The target is a UTRA domain-containing protein from Streptomyces, possibly just one domain of it: MHLGHVGVRVVEDVTAQIPREEERERLRLGAGEPVLRLTRTAYDAGDRPIQADVMLMPAGRQQLRYEIRLGPSQRG

The starting binder is an antibody Fv, made of VH and VL: VH: QVQLQQSGAELARPGASVKLSCKASGYNFAKYILQWLKQRPGQGLEWIGAINQEPPYLKFTQKFKDKATLTADKSSTTAYMQLSSLASEDSAVYYCARGDIESDDLDYWGQGTTLTVSS VL: QAVVTQESALTTSPGETVTLTCRSSTGAVTEGSDVNWVQEKPDHLFTGLIGGTTNRFPGVPARFSGSLIGDKAALIITGAQTEDEAIYFCALNLLGVFVFGGGTKLTVL

Computed backbone of the complex, before any changes:
């Protein structure tokens, strides 16, 4: 996750796909190596999208790491 | 001395494609992210996308994900952006800019390439 | 869509201190925000000045500094010089994508 100003909510969709030939060449994918597609949408407090992007990366050489700190299960 | 030297002005017809180049020198080309930006009068600056080589990845805004194709050639230290299905709104000055992969800064910029799409 | 707002134009004199501000529609600019400041001189000569809101890039004159003032990012030019006449863009880093303000035209008379 990049540093930067983030709205109030971010949705990330991660999909592994069979690469198109252009993607295989541009990302230097190995034989049989899938591409990871990460689609992100950031939202403001009014639930309006404020930024949307897509990132493509080799699946066999990348690790997506998520760390979630668990607080109280509800406010209070 | 870090330099990003962009290709010369382009004139294109609607529906065509164009490939813009950004030749890097004065630093380790593979260690830095290469970003592309668009400037139209009255529209300000827009971030298009980025290419990183180590580790390899591509990133685009949704607006440009189907418009722009980003590539890079380590041996010539040159990054490329191909713009497809050109229309009048693609007329703009396009910049490449370098950034540290950790910070995503915009520290060094190319001189810009003017693209004119004539009807 | 996020909107980044800057003053349209400011005028200063050589030797004066001038402050340019940068406001985000997504909320307050805070210590965790990543703002770049970029200078544009004629003819499309762009130079990065500040990254990470406060960090001056190598080779940038010490008179340029980045800070927070209230809920905005600021570019402060301490002792403005005539060659500082330029357009200054604020760029907010949202998840690795930069959103630019409209730019502030600084005139040094």

Numbering is sequential along each chain. Binder residues carry a VH or VL prefix, and unprefixed residues are the target's. All structures and binding outcomes here come from computational prediction, not from measurement.

The site centres on a target strand running from I50 to P58. CDR-H2 and the adjoining VH framework form backbone hydrogen bonds along it, and also reach R26 and L27 on a helix and Q62 in a loop. VL meets I50, Q51 and D53, along with V10 and R40 on other strands. Each candidate is made from the best design so far, called the template, and compared with it.

## Candidate 1

Would passing over E to D at VL position 31 mean missing a better binder? No, predicted binding is about the same. Neither acidic side chain makes steady contact with the target from this CDR-L1 position, so the shortening probably matters little. The template stays.

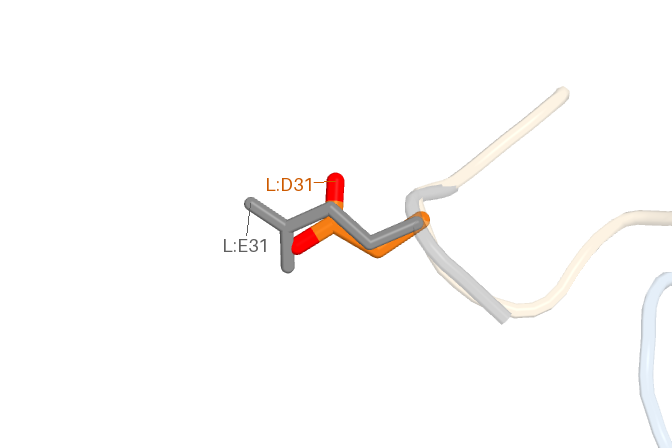
E to D at VL position 31, with the old side chain gray and the new one orange; target residues, blue in other close-ups, are too distant to draw. Here and below, any dashes link polar atoms that lie close in one sampled model; the text goes by what most predictions agree on, which may be fewer bonds.

## Candidate 2

With P to T at VH position 56 and L to H at VL position 92, does the Fv bind more tightly or more loosely? Neither; it is predicted to bind about as well. VH T56 keeps the proline's contact with P58 and backbone hydrogen bond to Q62, and adds contact with L27, while VH Y57 loses M57. Neither residue at VL position 92 steadily engages the target. Neither edit is kept.

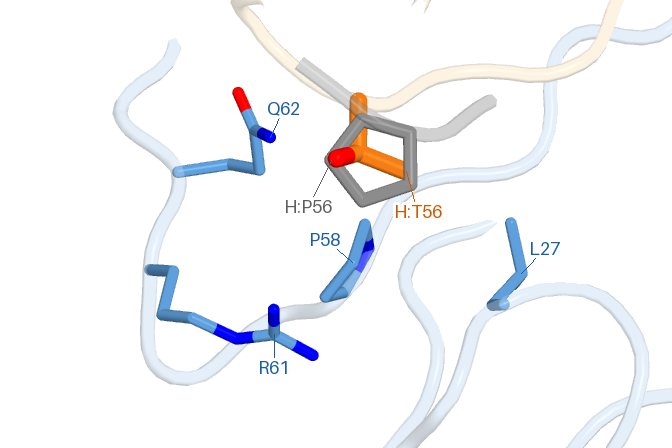
P to T at VH position 56, with target L27, P58, R61 and Q62.

## Candidate 3

With L to I at VL position 94, is binding tightened or loosened? Seemingly neither, going by the prediction. Both isomers rest against Q51 from CDR-L3. The backbone hydrogen bond to Q51 disappears, but VL L95 gains packing against R40, which may compensate. The template is unchanged.

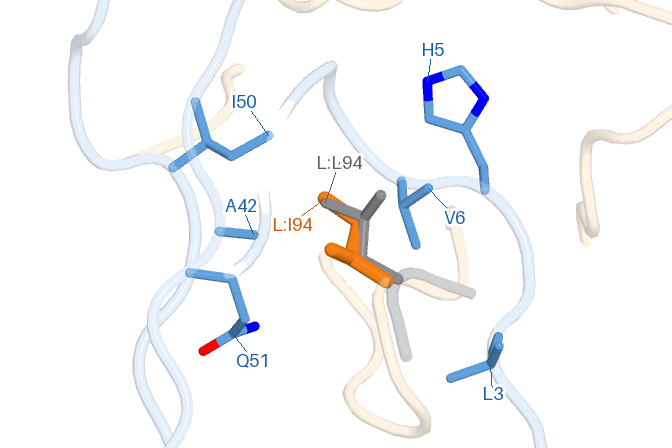
L to I at VL position 94, with target residues including I50 and Q51.

## Candidate 4

Does T to W at VL position 26 damage the interface? No, it likely benefits binding, as modelled. In CDR-L1, threonine touches only I50, whereas tryptophan spans both V8 and I50, and VL A2 also settles against I50. The broad indole ring plausibly covers a nonpolar patch too wide for threonine. This candidate becomes the template.

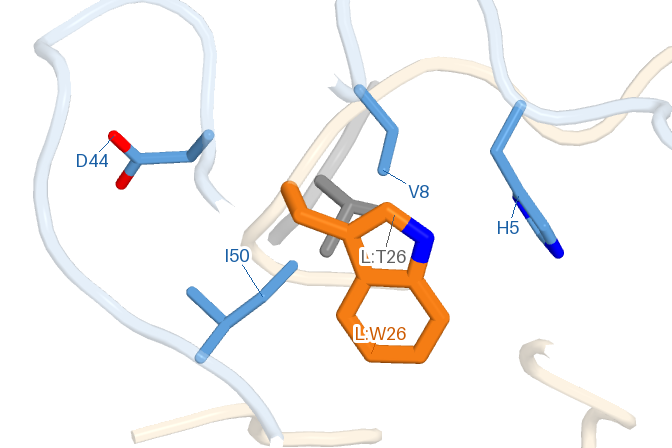
T to W at VL position 26, with target H5, V8, D44 and I50.

## Candidate 5

Are G to T at VL position 32 and V to H at VL position 97 expected to increase affinity? No, a decrease is expected. VL G32 grazes H2, L3 and G4, but threonine finds no steady partner. VL H97 stays against Q51 and D53 and adds a hydrogen bond to D53, while several VH contacts shift. Burying a polar ring may cost more than that bond repays, or CDR-L1 may miss glycine's flexibility. The effects cannot be separated, and both edits are dropped.

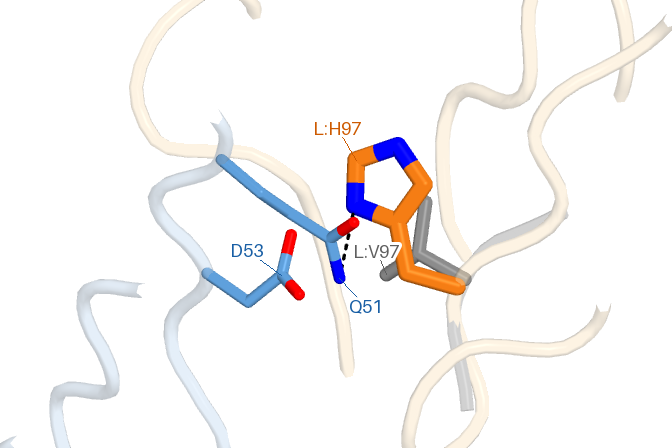
V to H at VL position 97, with target Q51 and D53.

## Candidate 6

Would a candidate with L to Y at VH position 58 outcompete the template? Yes, plausibly, since its predicted binding is better. Like leucine, tyrosine lies against R26, L27 and L56 and pairs its backbone with that of L56. The larger ring may fill this space between helix and strand more fully. VH Q53 gains a hydrogen bond to R28, VH P56 reaches L27 and VH F60 reaches L56, though some other VH packing is lost. The edit joins the template.

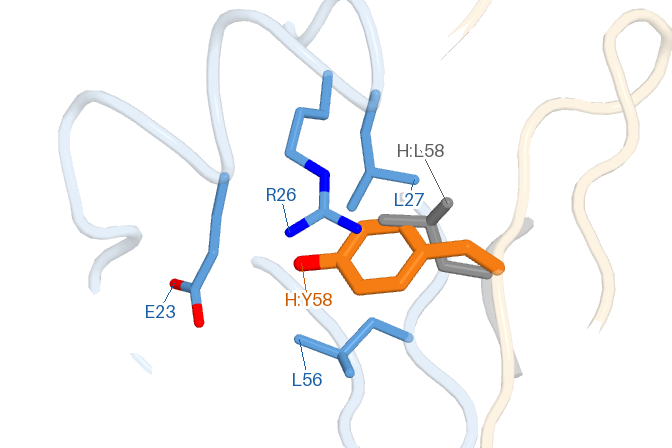
L to Y at VH position 58, with target E23, R26, L27 and L56.

## Candidate 7

Would leaving out G to D at VL position 32 mean overlooking a better binder? No, computed binding is about the same. Glycine's backbone hydrogen bonds to H2 in this template, whereas aspartate only brushes that residue. This link to the start of the target chain therefore seems to contribute little. The template keeps glycine.

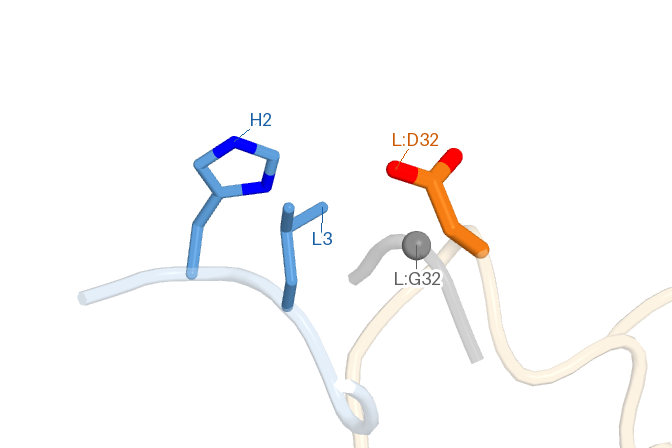
G to D at VL position 32, with target H2 and L3.

## Candidate 8

Does Y to M at VH position 57 give a tighter or a looser hold than the template's? Neither; the two are predicted to bind about equally. Tyrosine contacts M55 and M57, while methionine retains only M55. A flexible, nonpolar side chain apparently serves well enough on this greasy stretch of strand. Tyrosine stays.

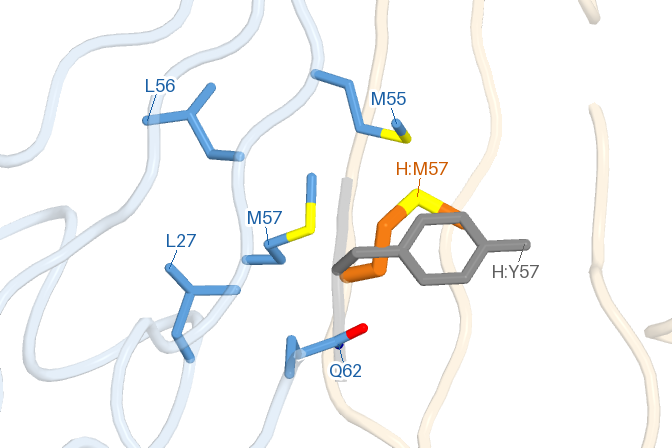
Y to M at VH position 57, with target residues including M55 and M57.

## Candidate 9

With Y to H at VH position 57 and L to I at VL position 95, is binding tightened or loosened? Greatly loosened, by the look of the prediction. VH H57 still meets M55 and M57. VL I95 keeps its contact with V10 and its backbone hydrogen bond to R40, and adds packing against R40. The contacts do not explain the decline. Histidine may be too polar for the methionines, or isoleucine's branching may strain CDR-L3. Neither edit is carried forward.

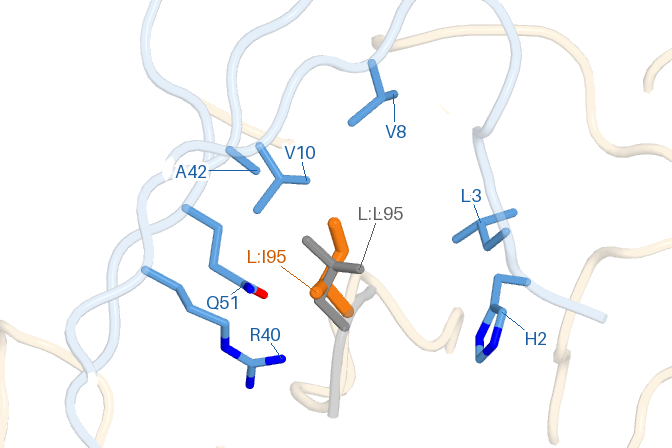
L to I at VL position 95, with target residues including V10, R40 and Q51.

## Candidate 10

Do Y to G at VH position 57 and G to P at VL position 27 harm the interface? Yes, predicted binding likely suffers badly. In the template, VH Y57 covers M55 and M57, and VL G27 skims V6. The edited Fv cannot be placed on the target with confidence, so its contacts are unknown. Removing a packing side chain from CDR-H2 and stiffening CDR-L1 could each contribute. The template stands.

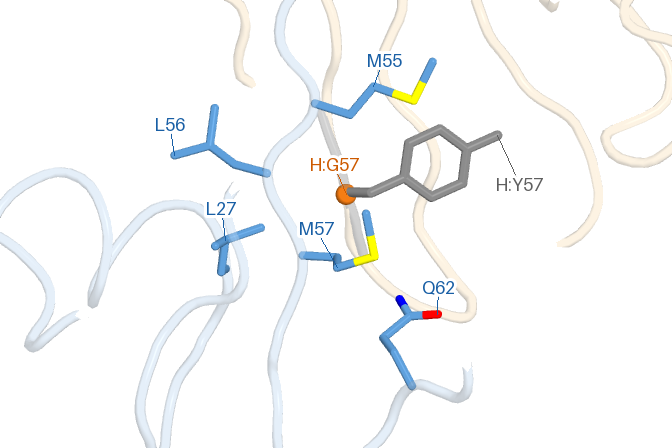
Y to G at VH position 57, with target residues including M55, L56 and M57.

## Candidate 11

Are G to N at VL position 27 and V to H at VL position 99 expected to raise affinity? Yes, an increase is expected. VL N27 sits against V6, which glycine hardly reaches, and VL H99 turns valine's glancing contact with Q51 into a hydrogen bond. Longer side chains seem to close small gaps, with histidine offering the glutamine amide a polar partner. Neither edit can be credited alone, and both enter the template.

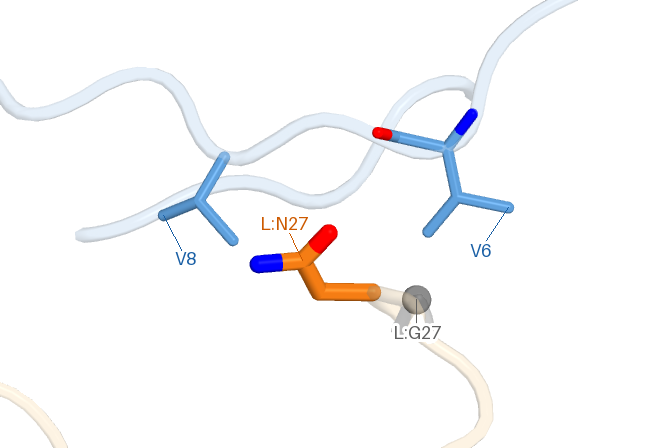
G to N at VL position 27, with target V6 and V8.

## Candidate 12

Would P to R at VH position 55 let the Fv outcompete the template? No, on the prediction it would plausibly lose by a wide margin. Proline's packing against Q62 gives way to a backbone hydrogen bond. VH Q53 loses a hydrogen bond to R28, VH F60 stops packing against V54 and L56, and VH K59 nears the similarly positive R40. Proline's rigidity may be what holds CDR-H2 in a well-fitting shape. The edit is dropped.

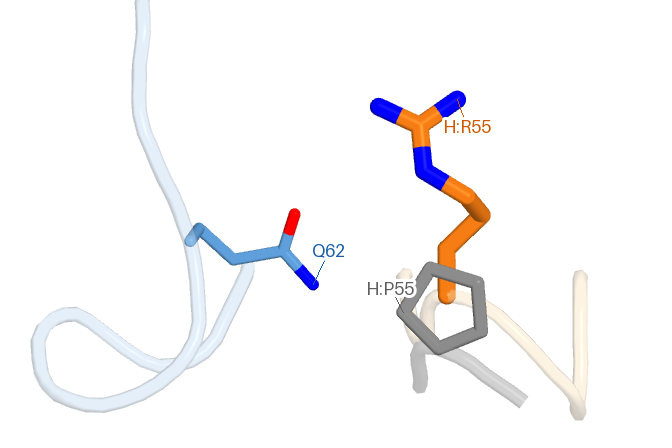
P to R at VH position 55, with target Q62.

## Candidate 13

If Y to N at VH position 58 were set aside, would a better binder be missed? No, predicted binding declines steeply. Asparagine preserves the backbone pairing with L56 but gives up all of tyrosine's packing against R26, L27 and L56. A hydrogen bond from VH Q53 to R28 and the packing of VH F60 go too. A small polar side chain probably leaves this space underfilled. The template retains tyrosine.

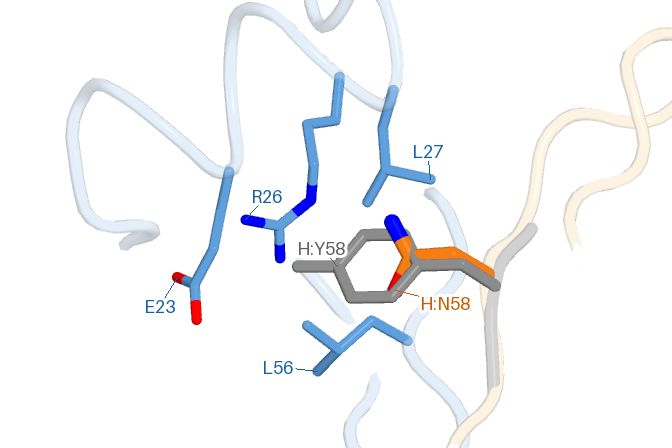
Y to N at VH position 58, with target E23, R26, L27 and L56.

## Candidate 14

Does a candidate with P to Y at VH position 56 bind more tightly or more loosely than the template? Much more loosely, as computed. Tyrosine keeps the L27 contact and the backbone bond to Q62, and adds a hydrogen bond to the backbone of R26, but it leaves P58. VH Q53 also loses its bonds to R28, and VH P55 its packing against Q62. Since threonine is tolerated here in candidate 2, bulk seems a likelier cause than the loss of proline itself. The edit is not kept.

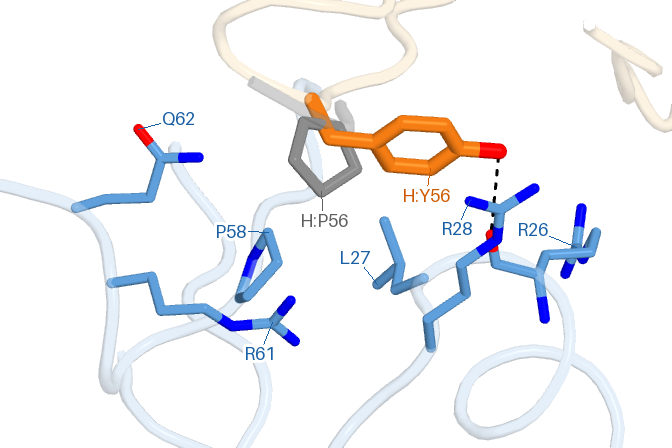
P to Y at VH position 56, with target residues including R26, L27, P58 and Q62.

## Candidate 15

Does L to F at VL position 95 tighten binding or loosen it? Seemingly neither, as modelled. Both residues lean on V10 and R40 and make a backbone hydrogen bond to R40. There appears to be room for an aromatic ring, but it finds no new partner. Leucine remains in the template.

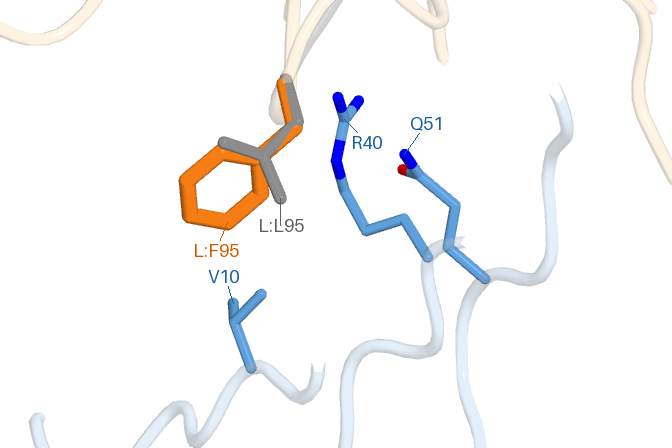
L to F at VL position 95, with target V10, R40 and Q51.

## Candidate 16

Is the interface damaged by P to S at VH position 55 together with V to R at VL position 97? Yes, modelled binding likely suffers severely. VH S55 scarcely reaches Q62, against which proline rests. VL R97 keeps valine's contacts with Q51 and D53 and adds a salt bridge to D53, yet this does not rescue the pair. Candidate 12 makes the lost proline a suspect, although arginine's bulk may also count. Both edits are discarded.

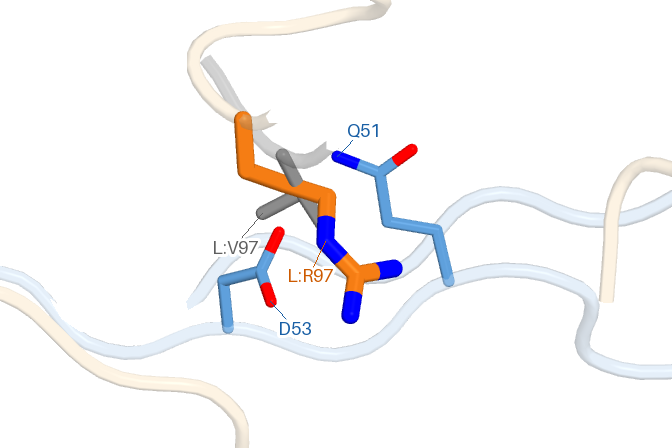
V to R at VL position 97, with target Q51 and D53.

## Candidate 17

Is Y to L at VH position 58 expected to increase affinity? No, a decrease is expected, though a smaller one than with asparagine. Leucine, the starting residue, touches the same R26, L27 and L56 and keeps the backbone pairing. However, VH Q53 loses a hydrogen bond to R28, VH F60 loses its packing and VH K59 approaches R40. A new bond from VL N27 to the backbone of G4 does not make up for this. Tyrosine's ring may help seat the surrounding segment, and the template keeps it.

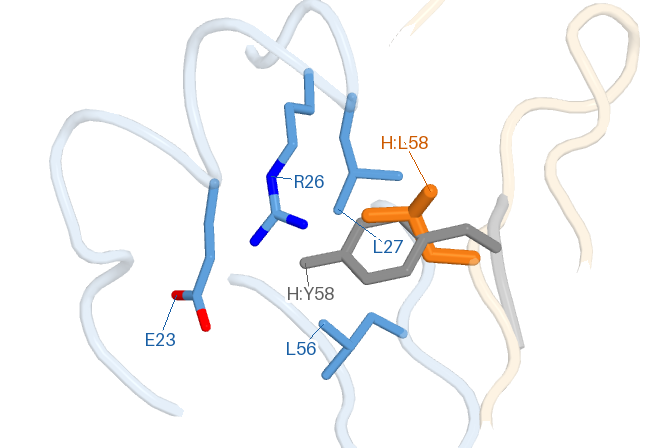
Y to L at VH position 58, with target E23, R26, L27 and L56.

## What the target wants

The best design is candidate 11, predicted to bind far better than the start. It carries L to Y at VH position 58 and, in VL, T to W at position 26, G to N at position 27 and V to H at position 99.

Its sequence is: VH: QVQLQQSGAELARPGASVKLSCKASGYNFAKYILQWLKQRPGQGLEWIGAINQEPPYYKFTQKFKDKATLTADKSSTTAYMQLSSLASEDSAVYYCARGDIESDDLDYWGQGTTLTVSS VL: QAVVTQESALTTSPGETVTLTCRSSWNAVTEGSDVNWVQEKPDHLFTGLIGGTTNRFPGVPARFSGSLIGDKAALIITGAQTEDEAIYFCALNLLGVFHFGGGTKLTVL

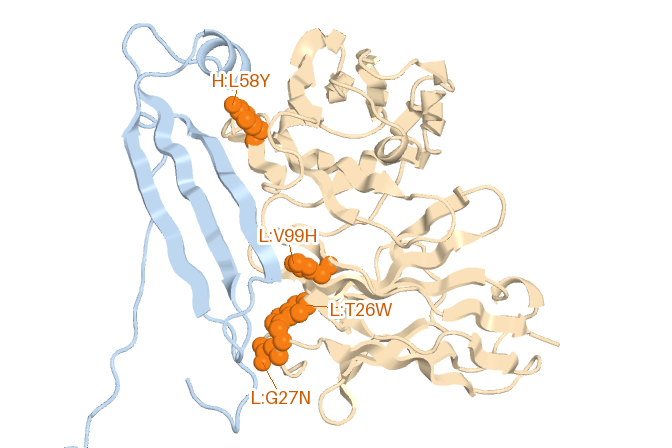
The whole final complex, with the target pale blue, the binder pale orange and side chains that differ from the start as orange spheres.

The predictions favor a binder that pairs its backbone with A52, V54 and L56, through VH Q62, VH F60 and VH Y58, and covers the nonpolar surface alongside. At VH position 58 they favor a large aromatic residue, with tyrosine ahead of leucine and far ahead of asparagine. They also favor proline at VH position 55, a compact residue at VH position 56, and tyrosine or methionine against M55 at VH position 57.

In VL, they favor tryptophan at position 26 over V8 and I50, plus the combination of asparagine at position 27 against V6 and histidine at position 99 bonded to Q51. VL positions 94 and 95 accept some hydrophobic exchanges, and aspartate at VL position 31 or 32 changes little.

They weigh against replacing VH P55, crowding VH position 56 or shrinking VH Y58. Histidine or glycine at VH position 57 and histidine or arginine at VL position 97 are also suspect, though seen only in paired edits. An added hydrogen bond or salt bridge does not assure better predicted binding, especially when CDR-H2 loses its fit.